Biochemist: The target is the twitching motility protein PilT from Lentisphaerota.

Target sequence: MKSIDTNILVRFLVGDDAAQAEIVRKTFERAERRGDSYFVCTAVVLELIWVLESVYELSGDEIRMSFEKMLQLPVLEFENRDIIAKLVESDRRHILDLPDLLIGLNAKIHGCDTTLTFDKKASGSTLFELLH

Starting binder: QMSVKDFNKDLFLDFASKLFGISKEDLKKKIPGSDELYYWANRVLKYKDDPEFQKEFKRAVKEMIKRNQ

Co-folded model of the target and the binder:
């Protein structure tokens, strides 16, 4: 099984480069026909969220929707589907932005009680704890 | 589960549903899958807030619906 980087997923979702987008789409279709998949590590998920927010100016809801759809693709094997599902189901209004939510959830799954932060807003979540 | 082809169609239908105020289920019945659909689906996320893109997209959807009748 091979992994894919952030740019592969960007071309699949956004199609900025029509030639590369077509290559990615056909690559995924071939894998689908063979019953194969590509690994997507949590670091790539974090980078993808940042790219979609910063370069393409997607809202948190649009990013959640994109991941909701990607979770349904058998050709994508995410390192931790539970983290992605929790991102998709998260409150759309505020408390944590998606990168912070991912960081806090990932630490929790690795057995951490909380993640320390200087961000008072983030410390409102039980995933985070303000460092004094 | 969703196929790769269904992924792009679903992006297209989400945006069309927002712009026309029609359910995705009703739109799905009126718009068959096509290569033209992939052209529009690939551009939705980048150009969703562009008024000129919205006008062109709406025109294309109306034409697709008419051709399927």
């Amino acid at each position: 099984m091979k992994s894919i980087d952030t740019n592969i997923l960007v071309r699949f979702l956004v199609g900025d480069d029509a030639a590369q987008a077509e290559i990615v789409r056909k690559t995924f279709e071939r894998a689908e026909r063979r019953g194969d998949s590509y690994f997507v590590c949590t670091a790539v998920v974090l980078e993808l969220i940042w790219v979609l927010e910063s370069v393409y100016e997607l809202s948190g809801d649009e990013i959640r929707m994109s991941f909701e759809k990607m979770l349904q693709l058998p050709v994508l094997e995410f390192e931790n589907r539970d983290i992605i599902a929790k991102l998709v189901e998260s409150d759309r209004r505020h408390i944590l932005d998606l990168p912070d939510l991912l960081i806090g959830l990932n630490a929790k799954i690795h057995g951490c009680d909380t993640t320390l932060t200087f961000d008072k807003k983030a410390s409102g979540s039980t995933l985070f704890e303000l460092l004094h | 589960q969703m196929s790769v082809k269904d992924f792009n169609k679903d992006l297209f239908l989400d945006f069309a549903s927002k712009l026309f105020g029609i359910s995705k289920e009703d739109l799905k019945k009126k718009i068959p899958g096509s290569d033209e659909l992939y052209y529009w689906a690939n551009r939705v996320l980048k150009y969703k807030d562009d008024p000129e893109f919205q006008k062109e997209f709406k025109r294309a959807v109306k034409e697709m619906i008419k051709r399927n009748q």

Structural biologist: All the structures here are computed, as is every verdict on whether a change helps, harms or spares binding; nothing is measured.

Biochemist: The first round puts K48Y into the binder. What does the lysine touch?

Structural biologist: From a loop, it forms a salt bridge with target E62. The substitution is predicted to diminish binding. No reliable pose emerges, but losing that charge pair is a plausible cause.

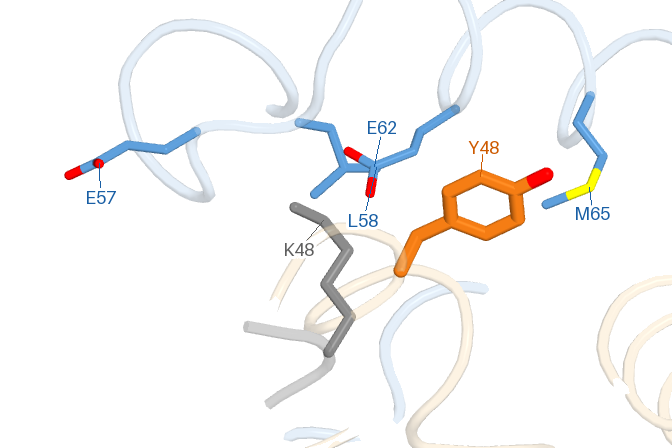
K48Y near target E57, L58, E62 and M65, with the old side chain gray, the new one orange and target residues blue. Each close-up shows one of several predicted models, with close polar atoms joined by dashes; some don't hold up in repeat predictions, and the text doesn't count them.

Biochemist: What about Q1D, at the binder's tip?

Structural biologist: Q1 rests against target P74. Predicted binding is essentially unchanged. Aspartate keeps that contact, so the amide seems dispensable.

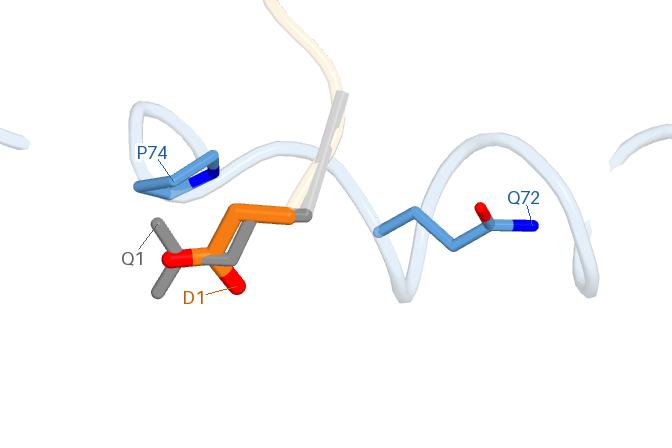
Q1D beside target Q72 and P74.

Biochemist: And N8Y, in the first helix?

Structural biologist: N8 only grazes target F12 and R25. Tyrosine comes out ahead in the prediction and joins the working design. It lies against both residues and hydrogen-bonds to the F12 backbone, probably bridging a gap that asparagine is too short to fill.

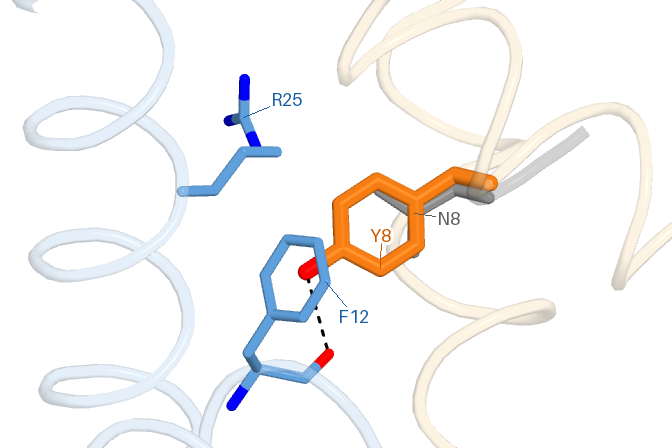
N8Y with target F12 and R25.

Biochemist: How does V4F/L45Y fare?

Structural biologist: V4, in the first helix, touches target F28 and E29, and its backbone hydrogen-bonds to E32. L45, in the third, meets target L13 and L58. The pair is predicted to bind far worse. F4 trades F28 for R25, which binder Y8 stops touching, while Y45 adds target V14 and a hydrogen bond to S66. Crowding by F4 is possible, but this round cannot separate the two.

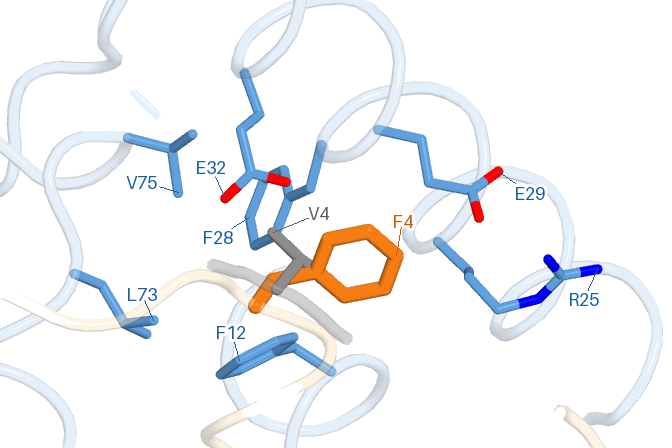
V4F amid target F12, R25, F28, E29 and E32.

Biochemist: What does V4E do alone?

Structural biologist: It replaces the valine lying against target F28 and E29, and falls far behind in the prediction, with no dependable pose. A carboxylate likely sits badly between an aromatic ring and another acid.

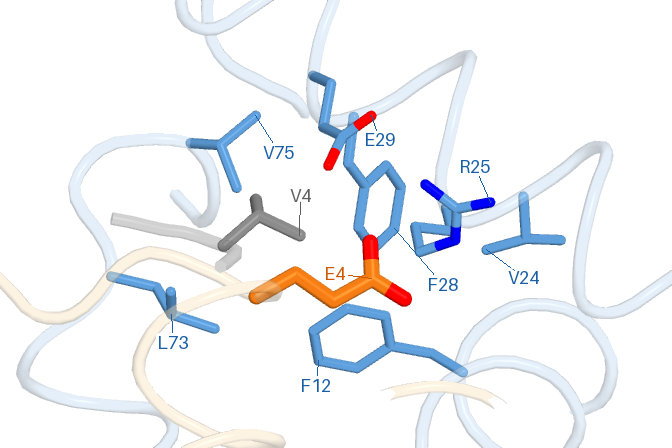
V4E, overlaid on the earlier design's pose, near target F28 and E29.

Biochemist: Next is F7R/L11Q, both in the first helix.

Structural biologist: F7 nestles among target F12, L13, K69, M70 and L73, while L11 just brushes K69. Together the substitutions are predicted to diminish binding sharply, and the complex cannot be placed with confidence. I suspect the charge introduced into a greasy pocket, though L11Q may contribute.

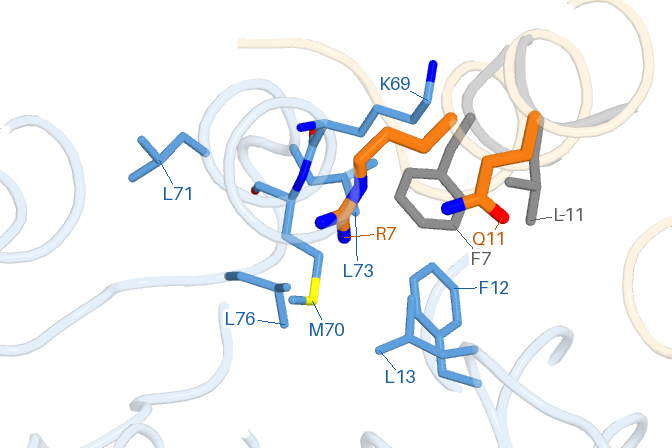
F7R/L11Q, overlaid on the earlier design's pose, near target F12, L13, K69, M70 and L73.

Biochemist: And D10E/K46R, which keeps both charges?

Structural biologist: D10, in the first helix, pairs with target K69. K46, in the third, pairs with target D16 and touches V14 and Y56. The prediction is about level, so neither is kept. Both salt bridges go, but E10 still touches K69, and R46 hydrogen-bonds to the backbone of target V14 and G15. Gains and losses may cancel.

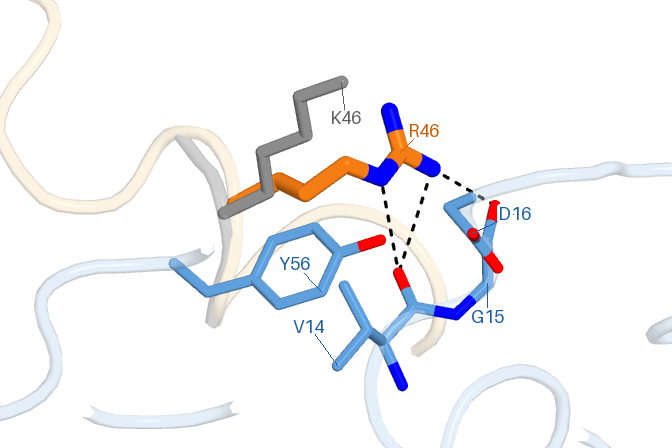
K46R with target V14, G15, D16 and Y56.

Biochemist: What happens with Q1L?

Structural biologist: The glutamine leans on target P74, and replacing it leaves predicted binding about where it was. Leucine makes the same contact, so extra hydrophobicity apparently buys nothing.

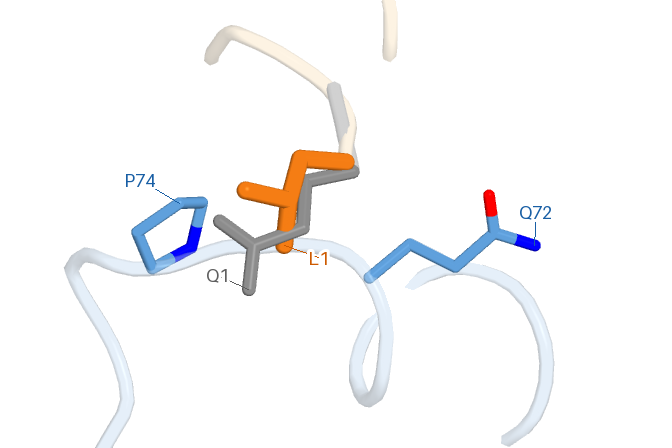
Q1L beside target Q72 and P74.

Biochemist: And K46P?

Structural biologist: This lysine holds target D16 and lies along V14 and Y56. The variant is predicted to bind worse. Proline keeps V14 and Y56 but loses D16. The missing salt bridge probably matters, and proline can also strain a helix.

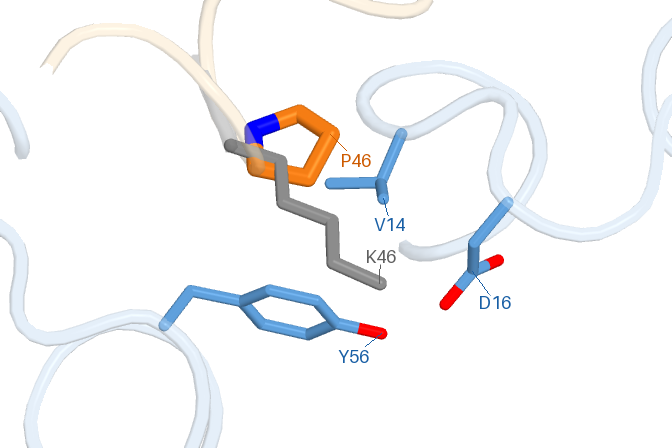
K46P with target V14, D16 and Y56.

Biochemist: How does F7W do?

Structural biologist: F7 occupies the pocket lined by target F12, L13, K69, M70 and L73. Tryptophan comes out far behind in the prediction. It touches the same residues, so the contacts don't explain the drop; perhaps the larger ring fits awkwardly.

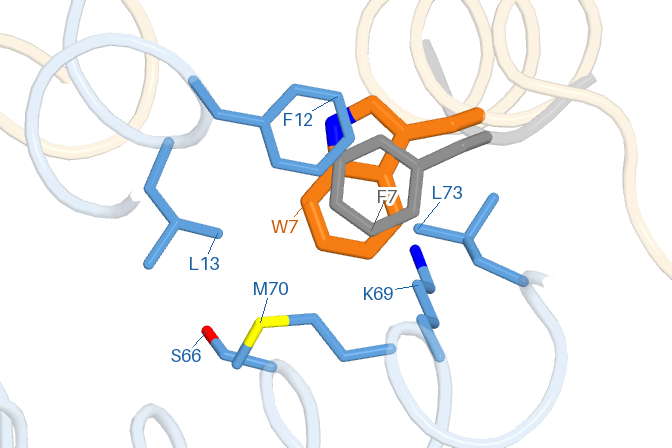
F7W among target F12, L13, K69, M70 and L73.

Biochemist: What about V4Y?

Structural biologist: Valine's side chain meets target F28 and E29. Tyrosine is predicted to diminish binding. Yet it adds contacts with target F12, R25 and E32 and a hydrogen bond to E29, while binder Y38 loses target R25. The bulk may disturb its neighbors, and more contacts need not mean a better fit.

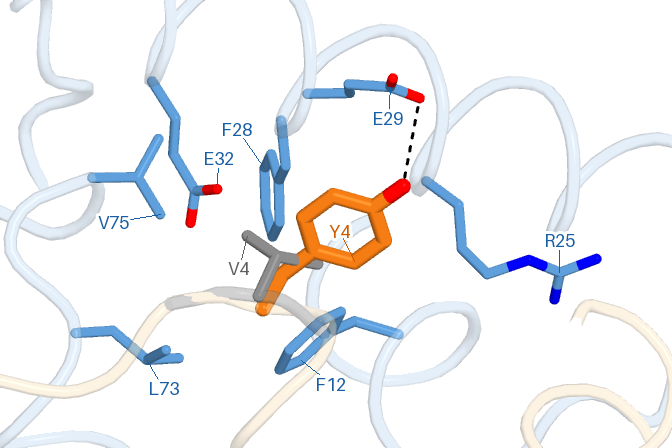
V4Y amid target F12, R25, F28, E29 and E32.

Biochemist: And V4K?

Structural biologist: The same valine, beside target F28 and E29, gives way to a positive charge. This design is predicted to bind far worse and has no trustworthy pose. With both charges faring badly despite the nearby acids, the site seems to prefer something small and nonpolar.

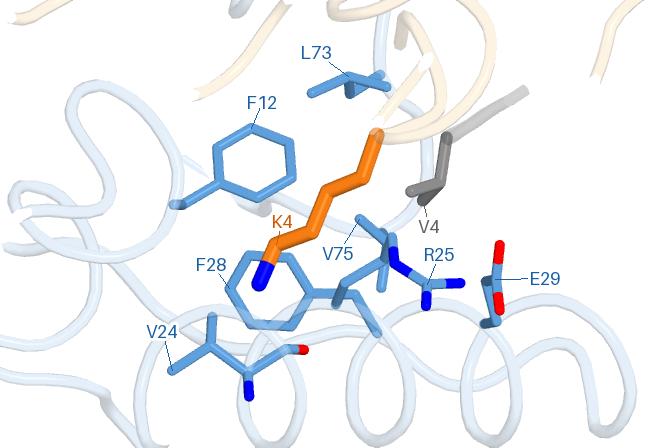
V4K, overlaid on the earlier design's pose, near target F28 and E29.

Biochemist: What does L45Y do by itself?

Structural biologist: L45 sits against target L13 and L58. The substitution is predicted to boost binding and enters the working design. Tyrosine keeps both contacts, reaches target V14 and hydrogen-bonds to S66, which likely suits a hydrophobic patch with a polar rim. That points to V4F as the trouble in the earlier pair.

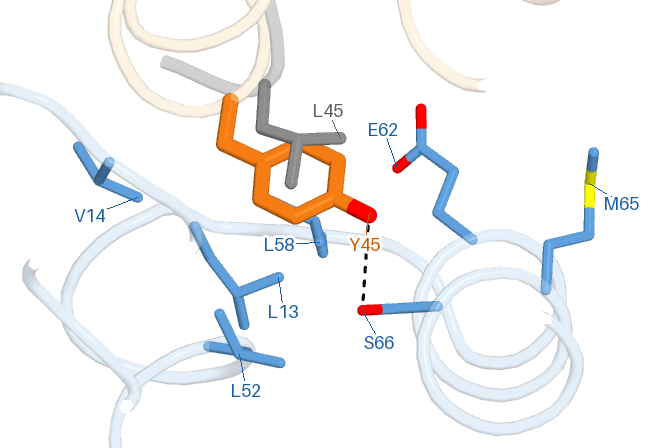
L45Y with target L13, V14, L58 and S66.

Biochemist: Then Y45L/K46Y, which shifts the tyrosine along by one?

Structural biologist: Y45 has its hydrogen bond to target S66, and K46 its salt bridge to target D16. The pair comes out behind in the prediction. Both bonds vanish, although Y46 touches target V14, D16 and Y56. Giving up Y45 could be enough to explain it, so the share of K46Y is unclear.

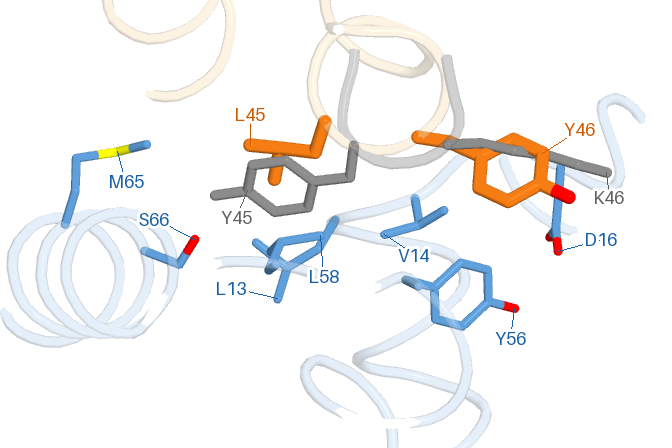
Y45L/K46Y with target L13, V14, D16, Y56, L58 and S66.

Biochemist: How does Q1L behave in the current working design?

Structural biologist: Here Q1 makes a backbone-to-backbone hydrogen bond with target Q72. The prediction hardly moves. Leucine touches target P74 instead, again suggesting a tolerant position.

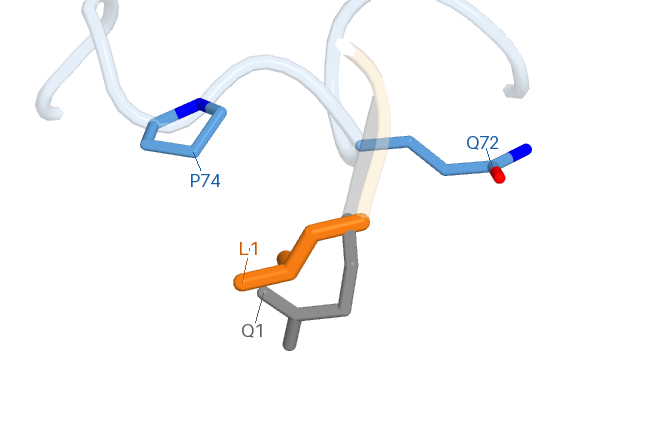
Q1L next to target Q72 and P74.

Biochemist: And D6E/Y38F?

Structural biologist: D6, in the first helix, has no lasting target contact. Y38, in the third, lies against target R25 and hydrogen-bonds to E29. The pair is predicted to bind better, and the working design takes both. E6 still makes no steady contact. F38 gives up the hydrogen bond but touches target A21 and R25, while binder N42 gains contact with target V14 and hydrogen bonds to the L13 and G15 backbone. The helix may settle more snugly, though neither substitution is tested alone.

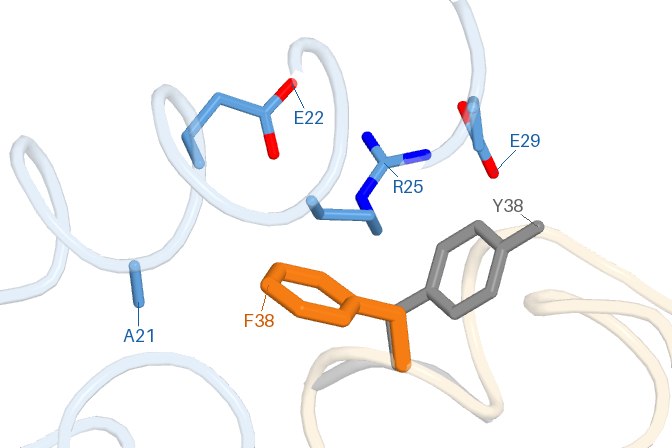
Y38F with target A21, E22, R25 and E29.

Biochemist: What about K46E?

Structural biologist: K46 pairs with target D16 and touches Y56. Reversing its charge is predicted to diminish binding. Glutamate retains only Y56, and D16 presumably repels it.

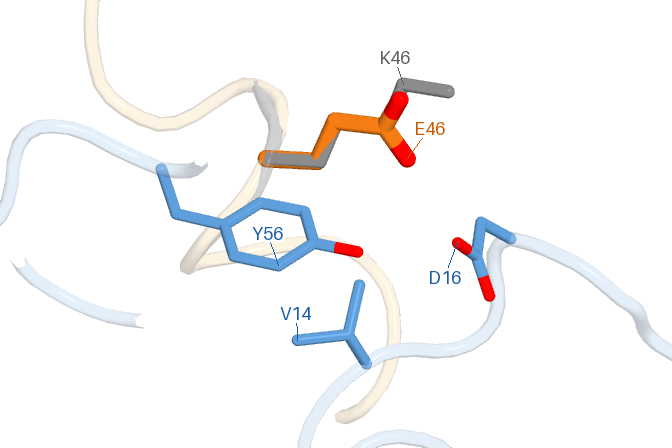
K46E near target V14, D16 and Y56.

Biochemist: And L11I/W40Y?

Structural biologist: L11 skims target K69, and W40, in the third helix, has no consistent target contact. Predicted binding stays much the same. I11 rests more fully on K69, Y40 still has no steady partner, and binder N42 loses target V14. Neither substitution is kept.

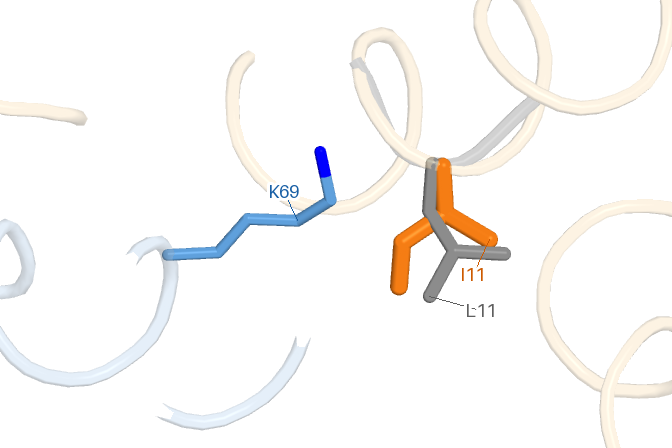
L11I, from L11I/W40Y, beside target K69.

Biochemist: And L11I alone?

Structural biologist: The leucine only just reaches target K69, and isoleucine comes out level in the prediction. Its fuller contact with K69 seems to add little, so L11 stays.

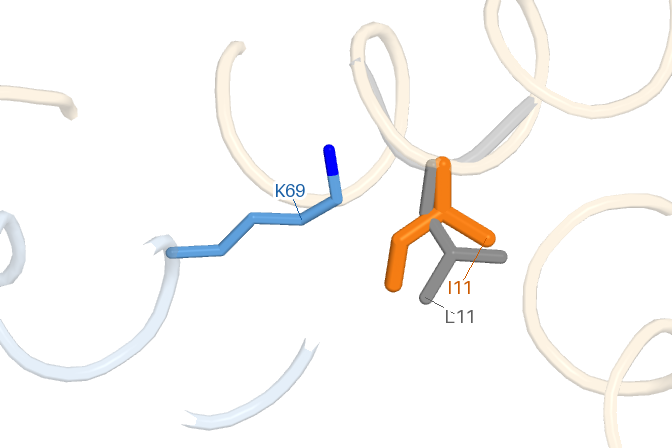
L11I beside target K69.

Biochemist: Which design is best overall?

Structural biologist: The one carrying D6E/N8Y/Y38F/L45Y. It is predicted to bind far better than the start, with a confidently modelled interface.

Final binder: QMSVKEFYKDLFLDFASKLFGISKEDLKKKIPGSDELFYWANRVYKYKDDPEFQKEFKRAVKEMIKRNQ

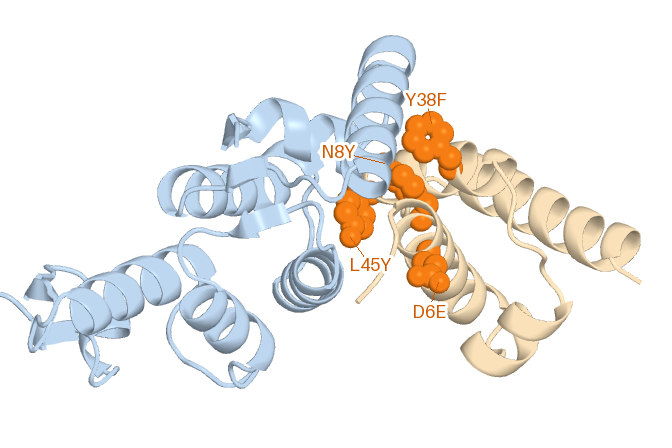
The final complex, with the target pale blue, the binder pale orange and the side chains that differ from the start as orange spheres.

Biochemist: So what does this target want from a binder?

Structural biologist: The predictions favor close-fitting nonpolar side chains on the first helix: valine at 4 against target F28, and phenylalanine at 7 among target F12, L13, M70 and L73. They favor tyrosine at 8 and 45, where the ring packs while hydrogen bonds reach the target's F12 backbone and S66. Phenylalanine at 38 is favored too, though only tested alongside E6, and binder N42 grips the target backbone nearby.

Around that core, the models favor complementary charges: a positive residue at 46 near target D16, and lysine at 48 for target E62. Binder D10 and D14 pair with target K69, though their importance is not isolated. Position 1 looks tolerant, and 11 accepts leucine or isoleucine. The predictions argue against charge or aromatic bulk at 4, tryptophan and probably arginine at 7, proline or glutamate at 46, and tyrosine at 48.